# Mutating an antibody Fv against a bacterial peptidyl-prolyl cis-trans isomerase

Target, a bacterial peptidyl-prolyl cis-trans isomerase: MSTDNVDELQVIDHTQGEGDEAVSGKSIVVHYSGWLYDEVGTDNKGSKFDSSLDRNDPFSFVLGAGMVIKGWDQGFAGMKVGGKRTLIIPADMGYGAAGAGGVIPPNATLVFEVELLEVRG

Starting Fv, numbered sequentially along each chain: VH: QVQLKQSGPGLVQPGGSLSITCTVSGFSLDYGSTHWVRQSPGKGLEWLGVIFRSDLEFYNTPFTSRLSINKDNSKSQVFFKMNSLQSNDTAIYYCARIEYYYGSADLYWGQGTLVTVSA VL: DIQMTQSPVILSVSPGERVSFSCRASQSVYNNLHWYQQRTNGSPRLLIKYTSESLSGIPSRFSGSGSGTDFTLSINSVESEDIADYYCQQTIDFPLTFGAGTKLELK

Backbone model:
Amino acid sequence: MSTDNVDELQVIDHTQGEGDEAVSGKSIVVHYSGWLYDEVGTDNKGSKFDSSLDRNDPFSFVLGAGMVIKGWDQGFAGMKVGGKRTLIIPADMGYGAAGAGGVIPPNATLVFEVELLEVRG
Amino acid sequence: QVQLKQSGPGLVQPGGSLSITCTVSGFSLDYGSTHWVRQSPGKGLEWLGVIFRSDLEFYNTPFTSRLSINKDNSKSQVFFKMNSLQSNDTAIYYCARIEYYYGSADLYWGQGTLVTVSA
Amino acid sequence: DIQMTQSPVILSVSPGERVSFSCRASQSVYNNLHWYQQRTNGSPRLLIKYTSESLSGIPSRFSGSGSGTDFTLSINSVESEDIADYYCQQTIDFPLTFGAGTKLELK
């Protein structure tokens, strides 16, 4: 259980895109950076655990399919290509009590900065 | 460790049906996808279709009329059914699982199921 | 559909030589390109994921490089147990597609 009072997905749009819209069932290509949530950290960011930008290696997935955490499936929906968002994802929409890969601890709230690069298919 | 165990092997009459169960053990993340791939001397590795946790399904076009994929999440099982098999459907059939986490994925393969379609 | 073209069809090398396998995609797959090894009577074995990511249990002599449409798998010093077929696969678009493979054999 998170102690940070983040109970639901928070979606904060920074840039509205002008291209194709990310809709459920479409494959999308994105950039992301991820941090553990820190209530007192700058922009609520604690430790950074990954970034696709560092390698210029975009990630792709089928939106709404359950390929990724629920916070991503819901948080990317409605973005348009060129858009940028911050997603604050409570643990039950992230990796829950299990955590992930020894990097994300149990019950972690996550912060992602994301950019939609392409809608395919 | 995630492991995929397939039922089989199979001997199928021409025109018959093939069913394969893929059982996932060793716990996987609560997301991802299960794919089916076959390998034959004439066509090599050929992707057949996928089912996601959300029940979305995609099939390779030549198989849309005769292939169905279903699952039972509570038993961690995925079911492959193909109808109307002919001799050129003789192949090794694999289930494979892609499990995603924070922008990466792990890929796992079953041991394969040899399916022979003989007159 | 994204076509994956592997070349050459057969590589014949002596033990200890460096070898490279080529894979071309008909359109950009970004880094969504994976390499498999398959020995005689074996199942496909993932060697490299996402173009260049190493996997536990895979010898360090295997490496991958490339981006977009052009990708390379390299073995920096071939060993006899490396005799196998090698396949590339893209995972960016459905249908997922594989190359036809390159056979590695010893001279």

All structures and binding outcomes were computed, not measured.

## Variant 1

Heavy-chain L to M at position 56 and Y to P at position 102 together improved predicted binding. M56 extended leucine's contact with target A65 to G25 and G64. P102 only grazed target D50 and Y95, giving up tyrosine's broad packing and backbone hydrogen bonds to target Y32 and Y95. With so much lost, the contacts did not explain the gain. This variant became the parent.

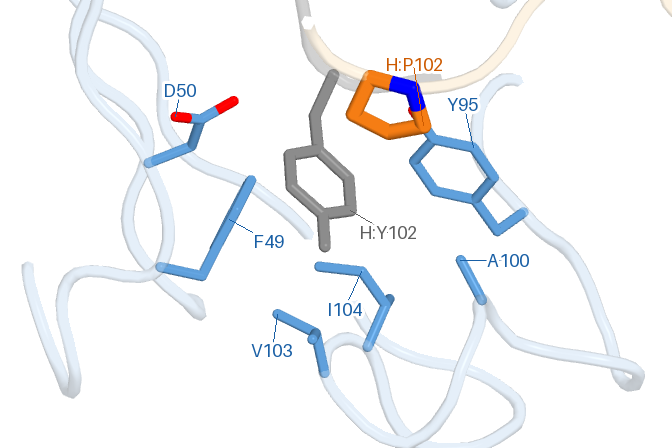
Heavy-chain Y (gray) to P (orange) at position 102, with target residues including F49, D50 and Y95 in blue. Here and below, any dashes link polar atoms that lie close in one sampled model; the text follows the consensus of the predictions, so the two can differ.

## Variant 2

With heavy-chain S to L at position 54 and light-chain N to H at position 32, predicted affinity decreased sharply. L54 packed against target A65 and G66, but a backbone hydrogen bond replaced serine's side-chain bond to A65. Light-chain H32 bonded to the target P58 backbone instead of S60. Either site may need a small polar side chain.

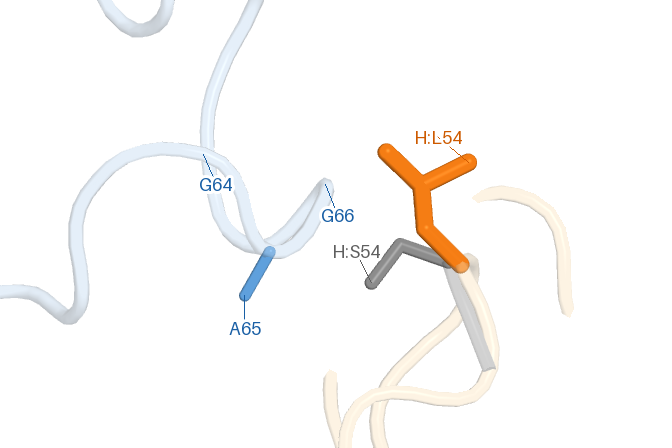
Heavy-chain S to L at position 54, beside target G64, A65 and G66.

## Variant 3

Heavy-chain Y to K at position 100 and P to L at position 102 were predicted to weaken binding. K100 kept tyrosine's contact with target M67, adding F59 and a hydrogen bond to the S60 backbone, while L102 reached target F49. Placing a charge among hydrophobic residues may have outweighed these additions.

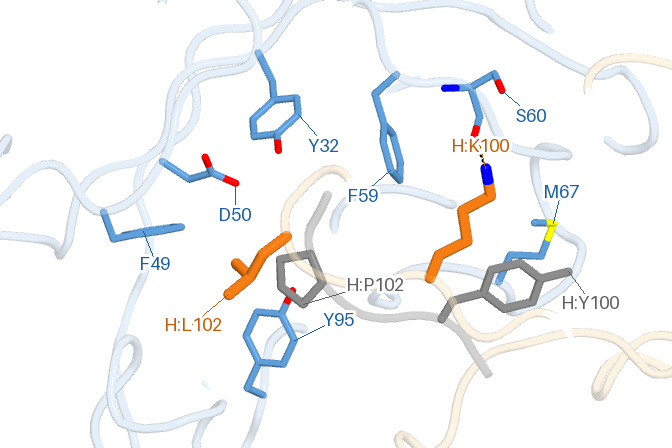
Heavy-chain Y to K at position 100 and P to L at position 102, near target F49, F59 and M67.

## Variant 4

A variant with heavy-chain L to E at position 29 and G to S at position 32 was predicted to bind more tightly. Position 29 had no stable target contact before or after, and S32 gained only a faint touch on target G66. The contacts left the gain unexplained, though loop shape may have mattered. Both mutations were carried forward.

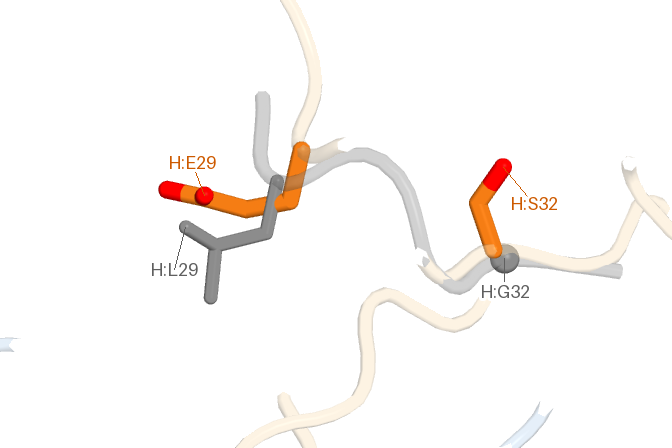
Heavy-chain L to E at position 29 and G to S at position 32, with no target residue near enough to draw.

## Variant 5

Heavy-chain F to Q at position 58 and light-chain N to Y at position 31 were expected to hurt. Q58 exchanged ring packing against target G25 and V62 for a hydrogen bond to the G25 backbone, plausibly a poor trade beside a nonpolar valine. Light-chain position 31 still contacted target D57, but light-chain D93 lost its salt bridge to target R120.

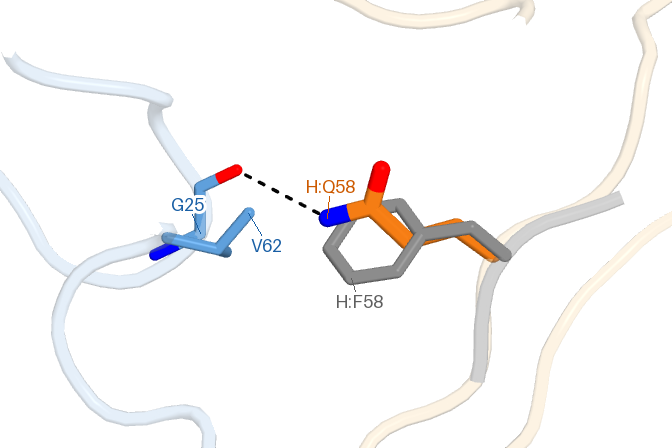
Heavy-chain F to Q at position 58, with target G25 and V62.

## Variant 6

Heavy-chain M to L at position 56 and P to L at position 102 left predicted binding essentially unchanged. L56 retained target A65 but lost G25 and G64, while position 102 switched from target Y95 to F49. Either both sites tolerated leucine or the effects cancelled. The parent was kept.

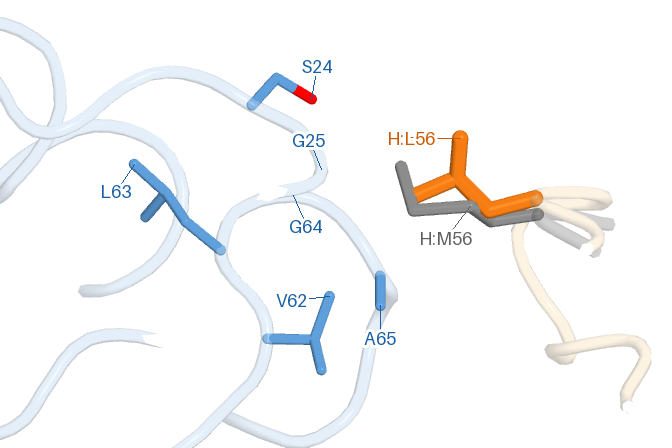
Heavy-chain M to L at position 56, near target G25, G64 and A65.

## Variant 7

After heavy-chain Y to L at position 100 and light-chain N to S at position 31, predicted affinity stayed about level. L100 kept target M67 and added F59, suggesting that leucine could replace the ring on this hydrophobic patch. Light-chain S31 hydrogen-bonded to target D57, while the salt bridge to target R120 disappeared. Neither mutation was retained.

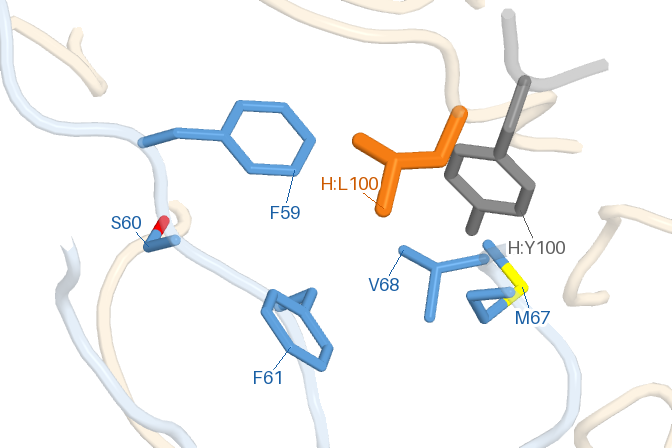
Heavy-chain Y to L at position 100, with target F59 and M67.

## Variant 8

Heavy-chain F to L at position 52 and light-chain N to L at position 32 greatly reduced predicted binding. In the parent, F52 had packed against target A65 and M67, and N32 had hydrogen-bonded to target S60. Leucine offered neither a ring nor a polar group, but the complex was too uncertain to assign new contacts.

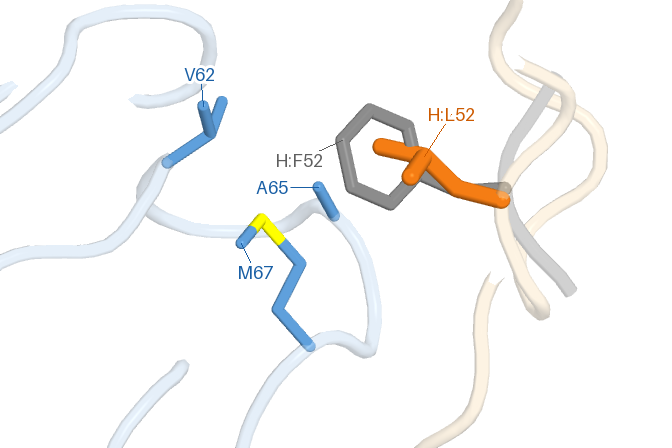
Heavy-chain F to L at position 52, with target V62, A65 and M67.

## Variant 9

With heavy-chain R to A at position 53 and light-chain N to K at position 31, predicted affinity increased. Neither R53 nor A53 made a lasting target contact, and K31 only brushed target D57, where asparagine had packed. Attraction between lysine and aspartate was possible, but the contacts established no cause. This variant became the parent.

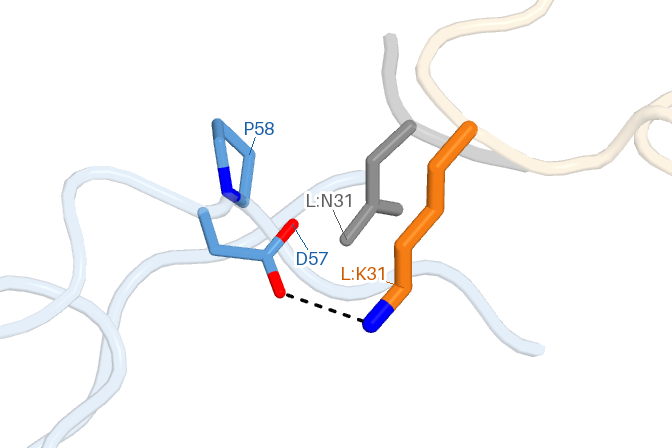
Light-chain N to K at position 31, near target D57 and P58.

## Variant 10

Heavy-chain F to Y at position 52 and light-chain S to P at position 28 made little difference to predicted binding. Y52 held target A65 and M67 but lost V62. P28 kept serine's hydrogen bond to target R120, which used the binder's backbone, although light-chain D93 lost its salt bridge there. The parent stood.

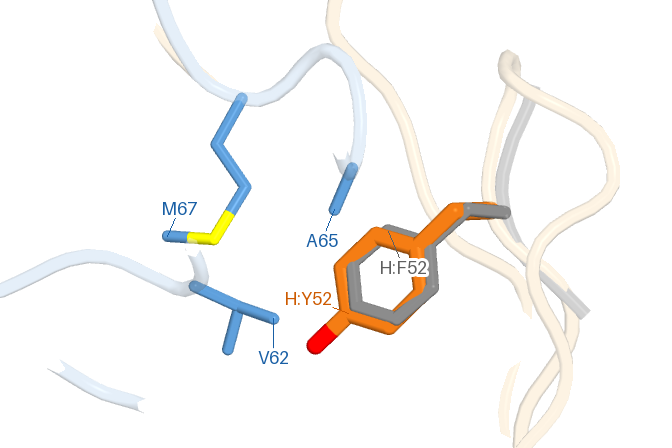
Heavy-chain F to Y at position 52, beside target V62, A65 and M67.

## Variant 11

Heavy-chain F to L at position 52 and Y to I at position 100 were predicted to weaken binding severely. The Fv shifted: L52 lost target V62 and M67 and lay against G64 and A65, while I100 scarcely reached M67. Heavy-chain S54 also lost target A65. Together with variant 8, this suggested that position 52 needed an aromatic ring, though neither variant isolated it.

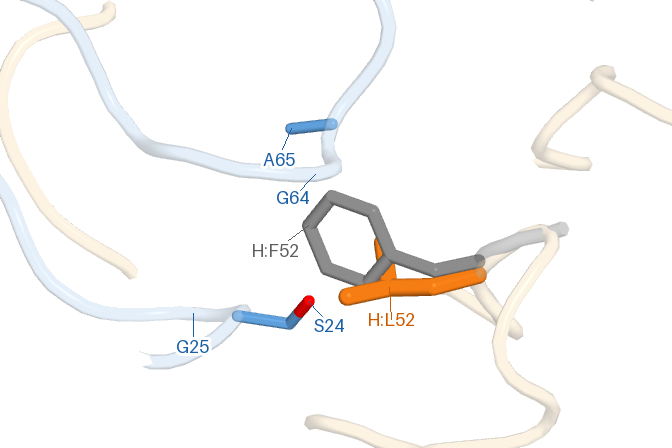
Heavy-chain F to L at position 52, with the parent overlaid on the new pose near target G64 and A65.

## Variant 12

Following heavy-chain Y to N at position 31 and P to M at position 102, predicted binding was roughly unchanged. N31 replaced packing against target V68 and I69 with hydrogen bonds to the G66 and V68 backbones. M102 kept target Y95 and added F49 and V103. These gains may have offset the missing ring, and the parent was retained.

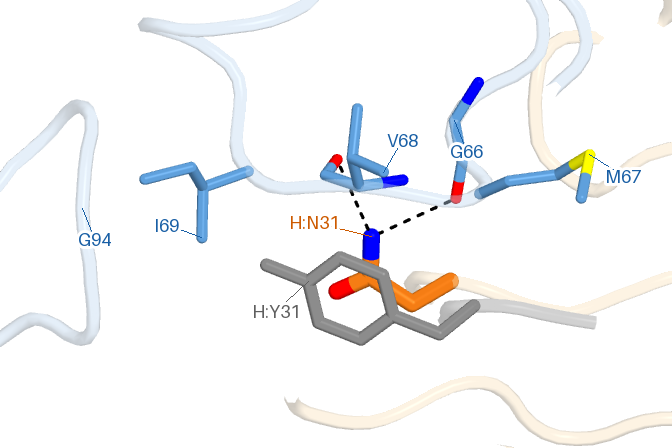
Heavy-chain Y to N at position 31, near target G66, V68 and I69.

## Variant 13

An Fv carrying heavy-chain Y to M at position 31 and M to D at position 56 was predicted to bind more weakly. M31 kept target V68 and I69 and added M67, Y95 and a backbone hydrogen bond to G66. D56 lost target G25 and hardly reached G64 and A65, so a short, charged side chain probably suited that uncharged surface poorly.

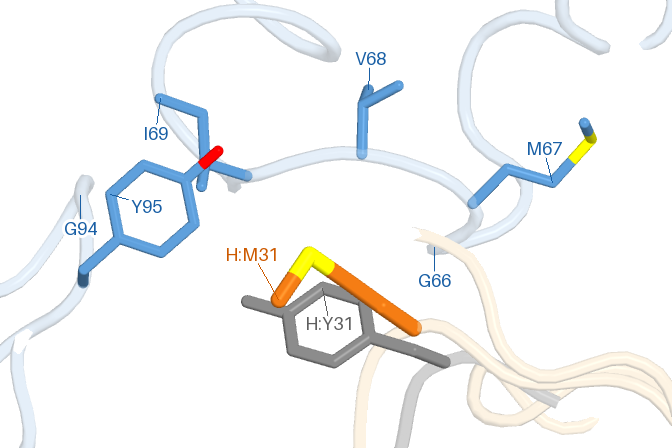
Heavy-chain Y to M at position 31, with target M67, V68, I69 and Y95.

## Variant 14

Heavy-chain Y to V at position 100 and light-chain S to E at position 28 reduced predicted binding. V100 still contacted target M67, and the E28 backbone still bonded to target R120. The cost may have been indirect, since heavy-chain F58 and P102 lost target V62 and Y95, respectively.

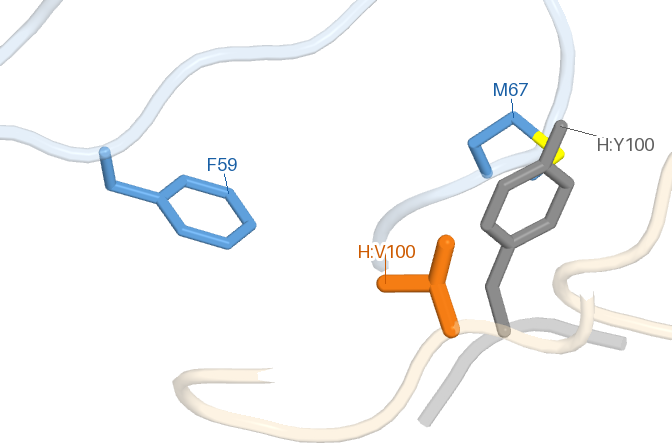
Heavy-chain Y to V at position 100, beside target F59 and M67.

## Variant 15

Heavy-chain P to K at position 102 and light-chain D to N at position 93 were expected to hurt. K102 contacted target A100 instead of Y95. N93 still packed against target R120, but a hydrogen bond replaced the salt bridge, suggesting that the negative charge had been useful.

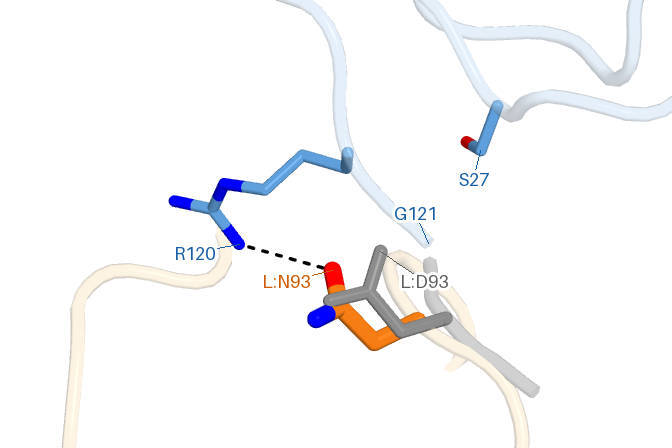
Light-chain D to N at position 93, near target S27, R120 and G121.

## Variant 16

When heavy-chain Y to V at position 100 was paired with light-chain Y to V at position 30, predicted affinity decreased steeply. V100 retained target M67. V30 lost most of tyrosine's packing against target V29 and P58, along with its hydrogen bond to E118. The drop exceeded that of variant 14, pointing to a role for the ring and hydroxyl of light-chain Y30.

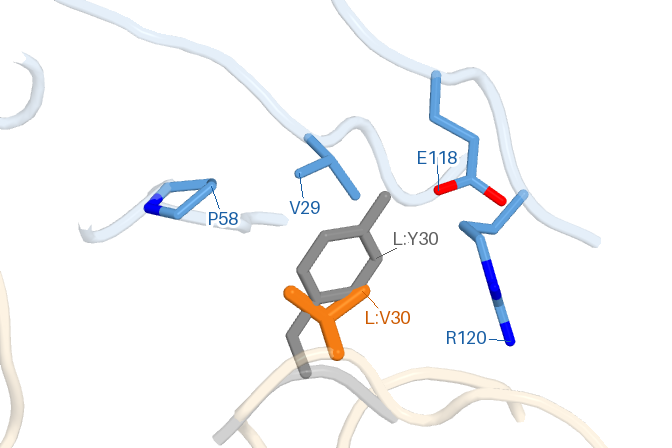
Light-chain Y to V at position 30, with target V29, P58 and E118.

## Variant 17

Heavy-chain M to R at position 56 and Y to V at position 100 were predicted to weaken binding greatly. R56 kept target A65 and hydrogen-bonded to S24 but lost G25 and G64, while V100 contacted target F59 as well as M67. As in variant 13, charge at position 56 appeared unfavorable, though valine may have shared the cost.

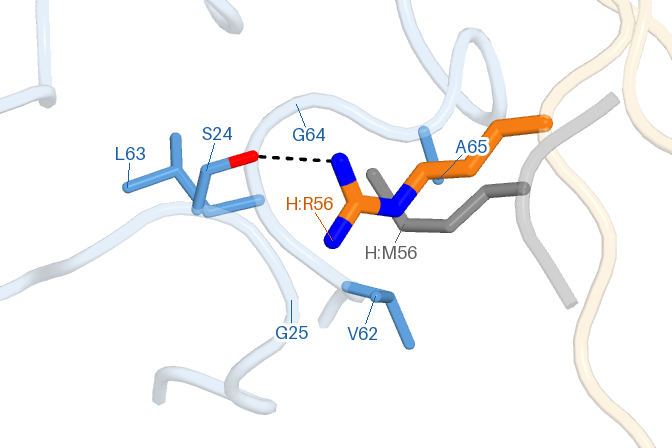
Heavy-chain M to R at position 56, near target S24, G25, G64 and A65.

## The final design and what the target favored

Variant 9 was the best overall and was predicted to bind far more tightly than the starting Fv. It combined the mutations of variants 1, 4 and 9.

Final sequence: VH: QVQLKQSGPGLVQPGGSLSITCTVSGFSEDYSSTHWVRQSPGKGLEWLGVIFASDMEFYNTPFTSRLSINKDNSKSQVFFKMNSLQSNDTAIYYCARIEYYPGSADLYWGQGTLVTVSA VL: DIQMTQSPVILSVSPGERVSFSCRASQSVYKNLHWYQQRTNGSPRLLIKYTSESLSGIPSRFSGSGSGTDFTLSINSVESEDIADYYCQQTIDFPLTFGAGTKLELK

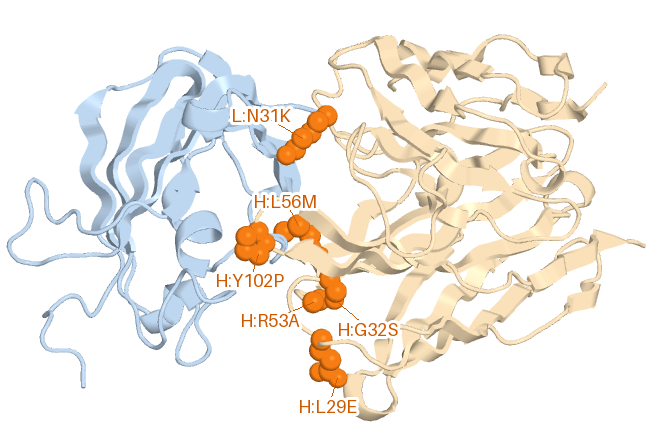
The final complex, with the target pale blue, the Fv pale orange and the mutated side chains as orange spheres.

Because mutations came in pairs, preferences at single positions remained inferences. On the heavy chain, the predictions favored nonpolar cover around target V62, A65 and M67: aromatic rings at positions 52 and 58, methionine or leucine at 56, and tyrosine or leucine at 100. A small hydrogen-bonding serine suited position 54. Heavy-chain positions 31 and 102 appeared more permissive, accepting tyrosine or asparagine at the former and several nonpolar residues at the latter.

On the light chain, the predictions favored matched polar partners: Y30 for target E118, N32 for target S60 and acidic D93 for target R120. They argued against shrinking Y30, enlarging N32 or neutralizing D93. On the heavy chain, they disfavored losing either ring at 52 or 58, bulk at 54, charge at 56 or 100, and valine or isoleucine at 100.